Student: The target is YunG: MTADFATPYVLYESLKSAWSSESSASWSTENPAKGQCSVTSLIVQDIFGGSILKTKTYGGTHFYNLIDGVRWDMTVSQFDRPIPFEDKPTTRDEAMADTSEPQYQALRYRLGI

The starting minibinder is: ELRRIARQIRSLIKLFERLLKKADSPEGSKQTYVDMELTANEIKYLAAKAKKTTRREARRNGINLN

Tutor: All structures and binding effects here are computed predictions, not measurements.

Student: The binder's Glu42 lies against the target's Thr7, Tyr9 and Trp72, hydrogen bonding to Thr7 and the Tyr9 backbone. Is predicted binding lower or higher after Glu42 to Gly?

Tutor: Much higher, and this variant becomes the baseline. Gly42 only grazes Trp72, while binder Leu12 gains contact with Tyr9. Burying a carboxylate among aromatic rings may have cost more than its hydrogen bonds repaid.

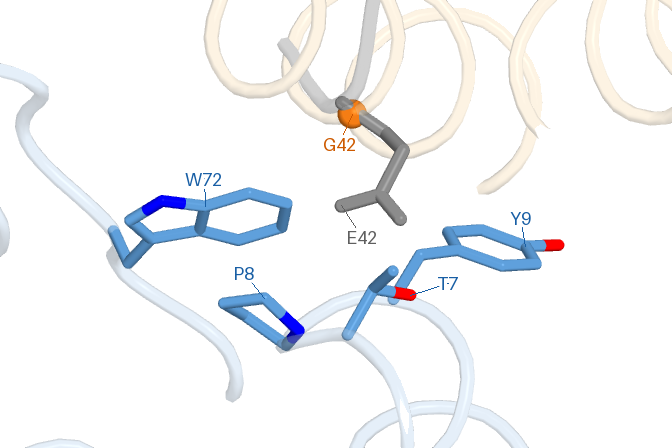
Glu42 to Gly, with the old side chain gray, the new residue orange, and target Thr7, Tyr9 and Trp72 blue. Throughout, dashed lines are the polar contacts of just the one model drawn; the discussion ignores those that don't recur across predictions.

Student: Binder Val34 touches target Ser77, and binder Tyr45 covers target Pro8, Ile67, Val70 and Trp72. What are Val34 to Trp and Tyr45 to Met together likely to do to binding?

Tutor: Likely diminish it greatly, with no reliable pose predicted. Added bulk or the lost ring could be responsible.

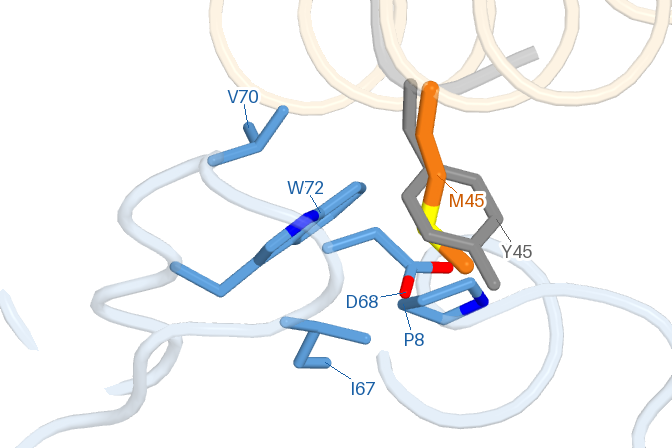
Tyr45 to Met, near target Pro8, Ile67, Val70 and Trp72.

Student: Binder Gln31 hydrogen bonds to target Tyr12, and binder Leu38 nestles among target Tyr9, Tyr12 and Trp72. Does binding survive Gln31 to Asn plus Leu38 to Trp intact?

Tutor: No, it is predicted to weaken sharply, and the binder's placement becomes uncertain. Asparagine may fall short, or tryptophan may crowd the rings.

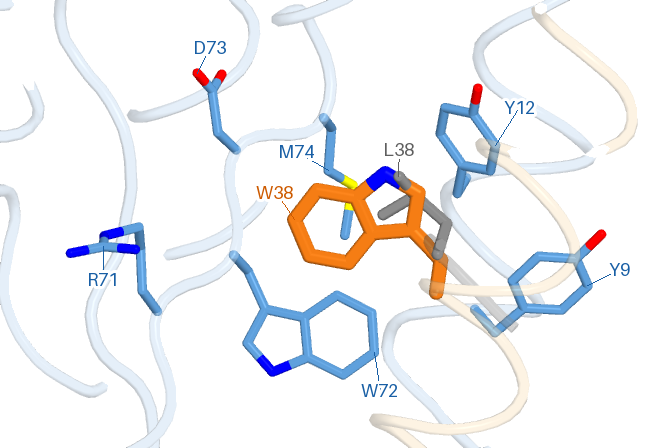
Leu38 to Trp, among target Tyr9, Tyr12 and Trp72.

Student: What's the binding outcome of Gln31 to Val alone, replacing that same partner of target Tyr12?

Tutor: A large predicted reduction. Val31 makes no lasting contact. Binder Val34 gains target Val76, but binder Tyr45 loses target Ile67 and Val70, so glutamine's hydrogen bond may help align the helix.

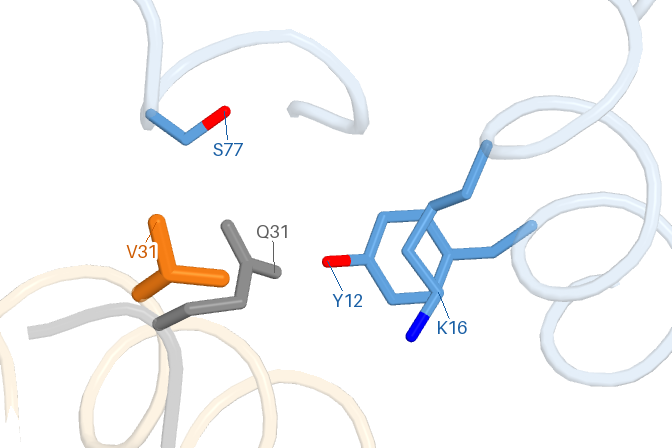
Gln31 to Val, near target Tyr12, Lys16 and Ser77.

Student: Binder Asn41 touches target Trp72 and hydrogen bonds to the neighboring Arg71 backbone, while binder Lys52 brushes target Asp68. With Asn41 to Leu and Lys52 to Arg, is binding tightened or loosened?

Tutor: Greatly loosened, by the look of the prediction. Leu41 trades the hydrogen bond for contact with target Val70, keeping Trp72, and Arg52 forms a salt bridge with Asp68. These contacts don't readily explain the drop.

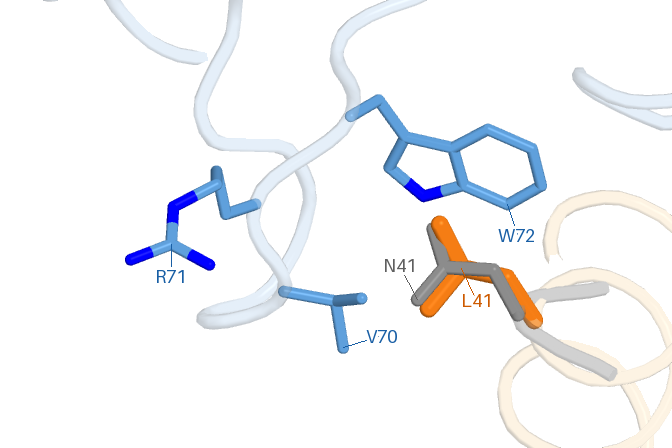
Asn41 to Leu, beside target Val70, Arg71 and Trp72.

Student: Is predicted binding lower or higher after Leu38 to Tyr, amid target Tyr9, Tyr12 and Trp72?

Tutor: Much lower, and no convincing complex emerges. A space that suits leucine probably cannot take a longer, rigid ring.

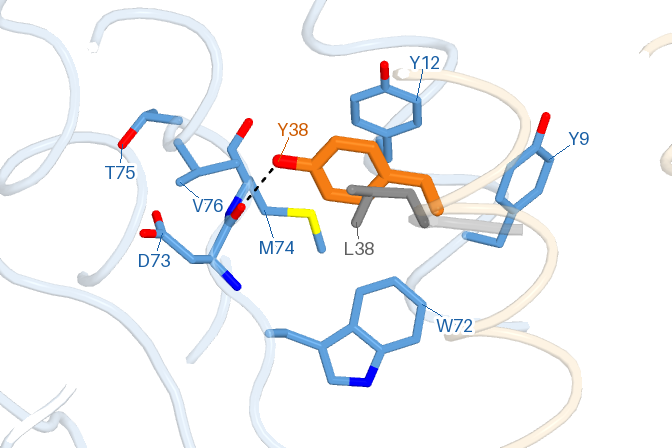
Leu38 to Tyr, among target Tyr9, Tyr12, Trp72 and Met74.

Student: Back at the contact with target Trp72 and the Arg71 backbone, what's Asn41 to Thr likely to do to binding?

Tutor: Enhance it, the prediction suggests, so this becomes the baseline. Thr41 keeps Trp72 without the hydrogen bond, and binder Leu38 now reaches target Met74. A compact side chain may let the helix settle better, and that bond seems dispensable.

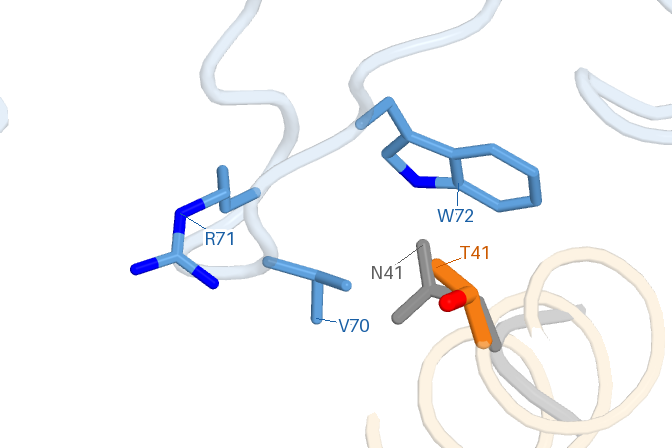
Asn41 to Thr, beside target Val70, Arg71 and Trp72.

Student: Leu15, on the binder's first helix, leans on target Tyr9. Does binding survive Leu15 to His intact?

Tutor: Yes, predicted binding is about the same, and the baseline keeps leucine. His15 touches Tyr9, and both it and binder Thr39 hydrogen bond to it. Those bonds may only repay the cost of shedding water.

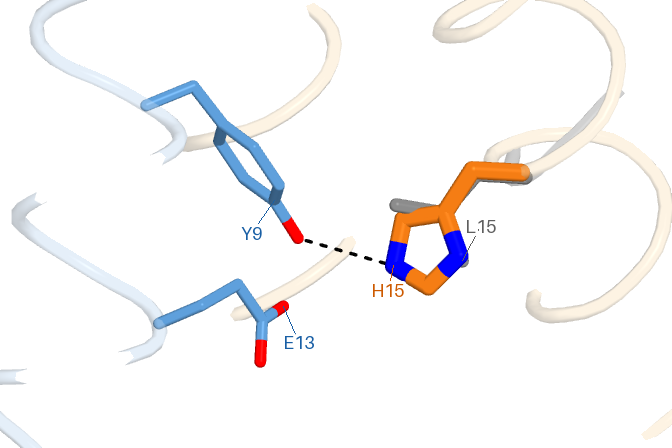
Leu15 to His, near target Tyr9 and Glu13.

Student: Binder Asp35 has a hydrogen bond to target Tyr12 and a salt bridge with target Lys16. What's the binding outcome of Asp35 to Phe?

Tutor: A steep computed reduction, with no trustworthy pose. Phenylalanine can supply neither interaction, which is the likely reason.

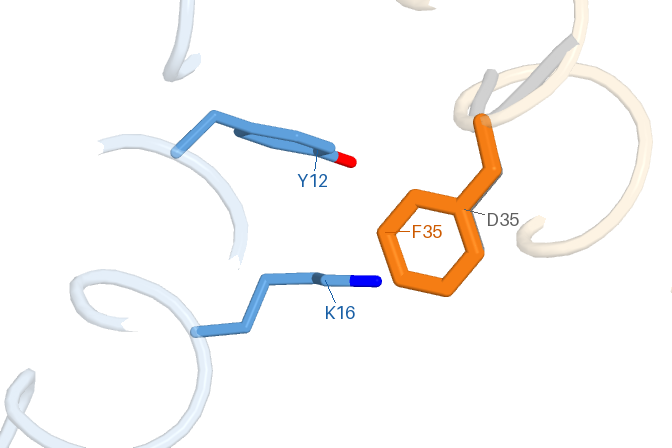
Asp35 to Phe, laid onto the earlier design's pose, near target Tyr12 and Lys16.

Student: With Tyr45 to Ile, over target Pro8, Ile67, Val70 and Trp72, is binding tightened or loosened?

Tutor: Loosened considerably, as modelled, and the binder finds no definite position. Isoleucine is hydrophobic, but this patch seems to need a broad ring.

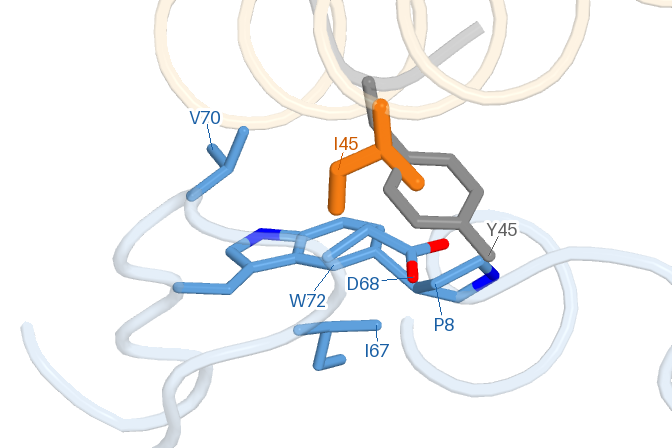
Tyr45 to Ile, near target Pro8, Ile67, Val70 and Trp72.

Student: Binder Leu46 only skims target Thr7. Is predicted binding lower or higher after Leu46 to His?

Tutor: Neither; it is essentially the same, so leucine stays. His46 rests against Thr7, and binder Tyr45 adds contact and a hydrogen bond with target Asp68. Extra contacts need not bring a net gain.

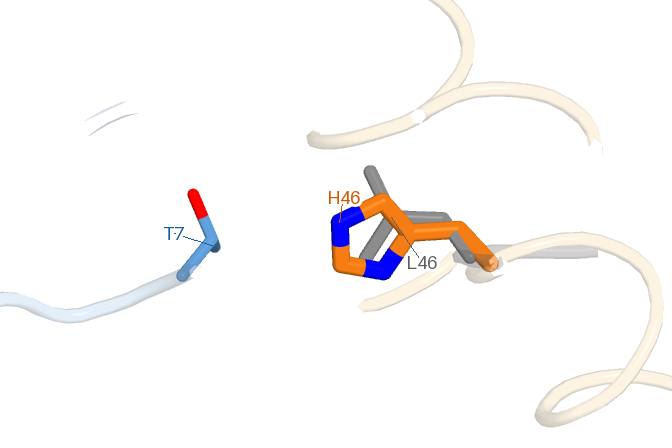
Leu46 to His, beside target Thr7.

Student: At that same light contact with target Thr7, what's Leu46 to Thr likely to do to binding?

Tutor: Likely diminish it severely; no dependable complex is predicted. The contacts don't explain this, though threonine's branching near the backbone might unsettle the helix here.

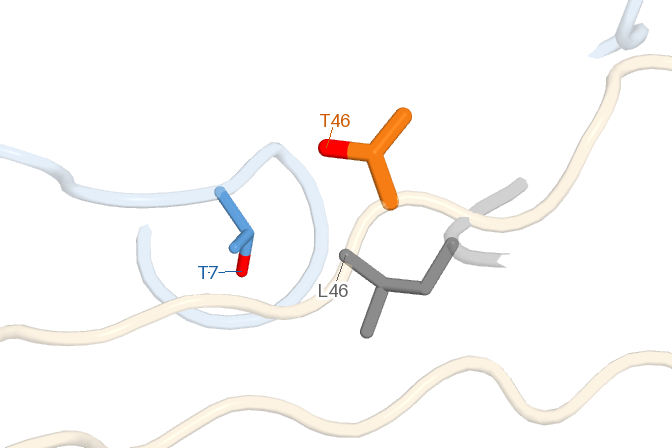
Leu46 to Thr, laid onto the earlier design's pose, beside target Thr7.

Student: Does binding survive Tyr45 to Leu intact, on the target patch of Pro8, Ile67, Val70 and Trp72?

Tutor: No, it is expected to weaken greatly. Leu45 touches all four plus target Asp68, although binder Leu38 loses target Met74. Reaching the same neighbors apparently doesn't reproduce the fit of tyrosine's flat ring.

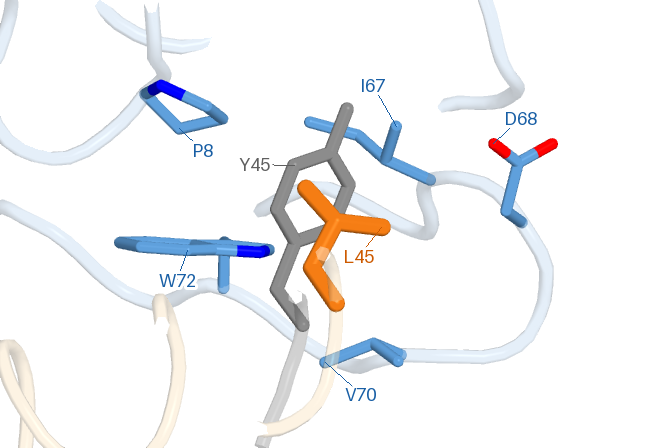
Tyr45 to Leu, near target Pro8, Ile67, Asp68, Val70 and Trp72.

Student: What's the binding outcome of Asp35 to Val, replacing the partner of target Tyr12 and Lys16?

Tutor: A large predicted reduction, leaving the pose in doubt. Small and large hydrophobic replacements both fare badly, which points to lost polar interactions more than size.

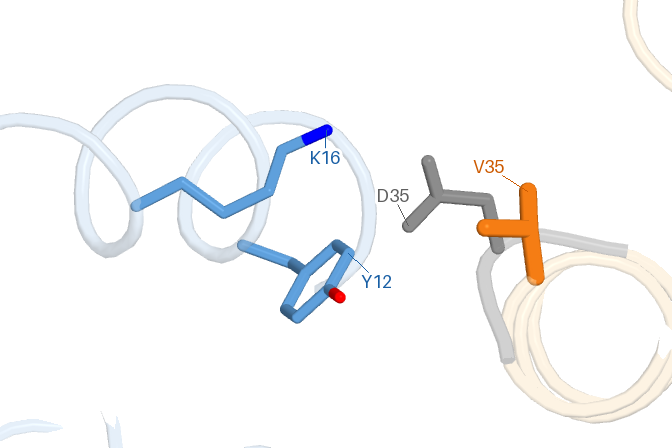
Asp35 to Val, near target Tyr12 and Lys16.

Student: Binder Glu37 has no consistent target contact, and binder Thr39 hardly reaches target Tyr9. With Glu37 to Leu and Thr39 to Val, is binding tightened or loosened?

Tutor: Tightened, going by the prediction, and both mutations join the baseline. Val39 sits against Tyr9, while Leu37 still has no regular partner. Swapping a hydroxyl for a methyl may suit the ring, and leucine may steady the helix, but their contributions can't be separated.

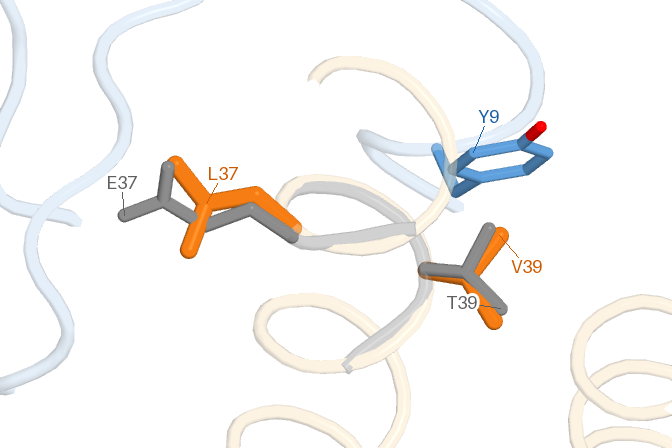
Thr39 to Val and Glu37 to Leu, with target Tyr9.

Student: Binder Leu38 now contacts target Tyr9, Tyr12, Trp72 and Met74, and binder Thr41 shares Trp72. Is predicted binding lower or higher after Leu38 to Phe with Thr41 to Ser?

Tutor: Far lower, without a credible pose. Crowding would fit the other rings tried at 38, but losing threonine's methyl could also matter.

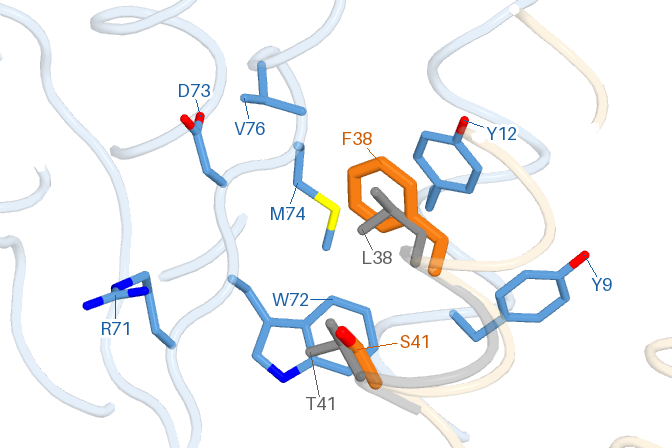
Leu38 to Phe and Thr41 to Ser, near target Tyr9, Tyr12, Trp72 and Met74.

Student: Among those same four target residues, what's Leu38 to Pro likely to do to binding?

Tutor: Diminish it heavily, as computed. Pro38 keeps only Tyr9 and Tyr12. Binder Gln31 loses its hydrogen bond to Tyr12, and binder Lys30 loses those to the target backbone at Ser77 and Phe79. Proline probably distorts the helix.

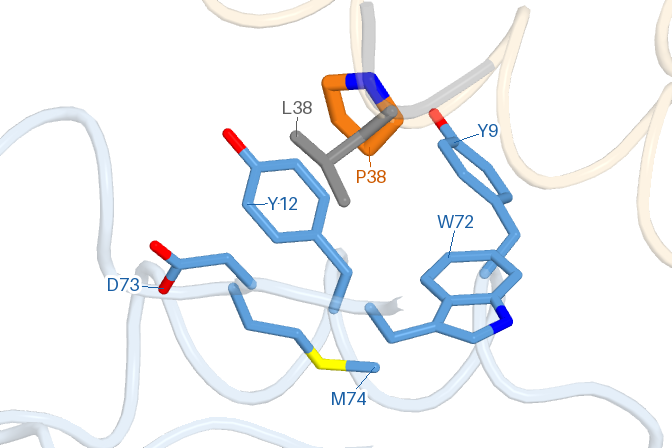
Leu38 to Pro, among target Tyr9, Tyr12, Trp72 and Met74.

Student: Which variant is best overall?

Tutor: The one combining Glu37 to Leu, Thr39 to Val, Asn41 to Thr and Glu42 to Gly. It is predicted to bind far better than the start, with a confidently modelled interface.

Its sequence is: ELRRIARQIRSLIKLFERLLKKADSPEGSKQTYVDMLLVATGIKYLAAKAKKTTRREARRNGINLN

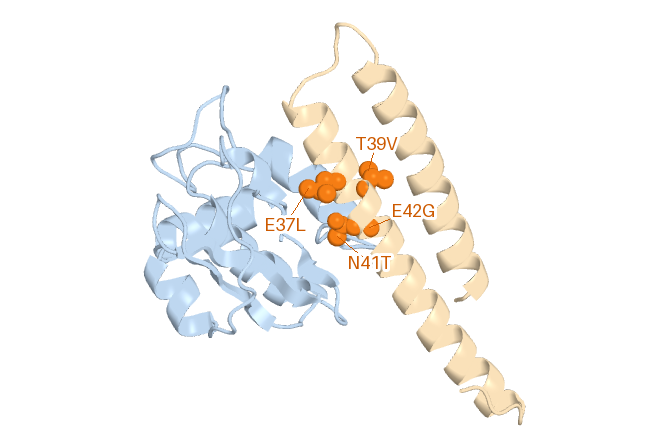
The final complex, with the target pale blue, the binder pale orange and side chains that differ from the start as orange spheres.

Student: So what does YunG want from a binder?

Tutor: The predictions favor an interface carried by the binder's second helix. Its Leu38 fits among target Tyr9, Tyr12, Trp72 and Met74, and its Tyr45 spreads over target Pro8, Ile67, Val70 and Trp72. Binder Gln31 and Asp35 supply hydrogen bonds to Tyr12, with the aspartate also pairing with target Lys16.

Around these anchors, they favor compact binder residues: glycine rather than glutamate at 42, threonine at 41, and valine at 39 together with leucine at 37. Positions 15 and 46 tolerate histidine without benefit. They argue against rings or proline at 38, aliphatic replacements at 45, hydrophobic residues at 31 or 35, and threonine at 46.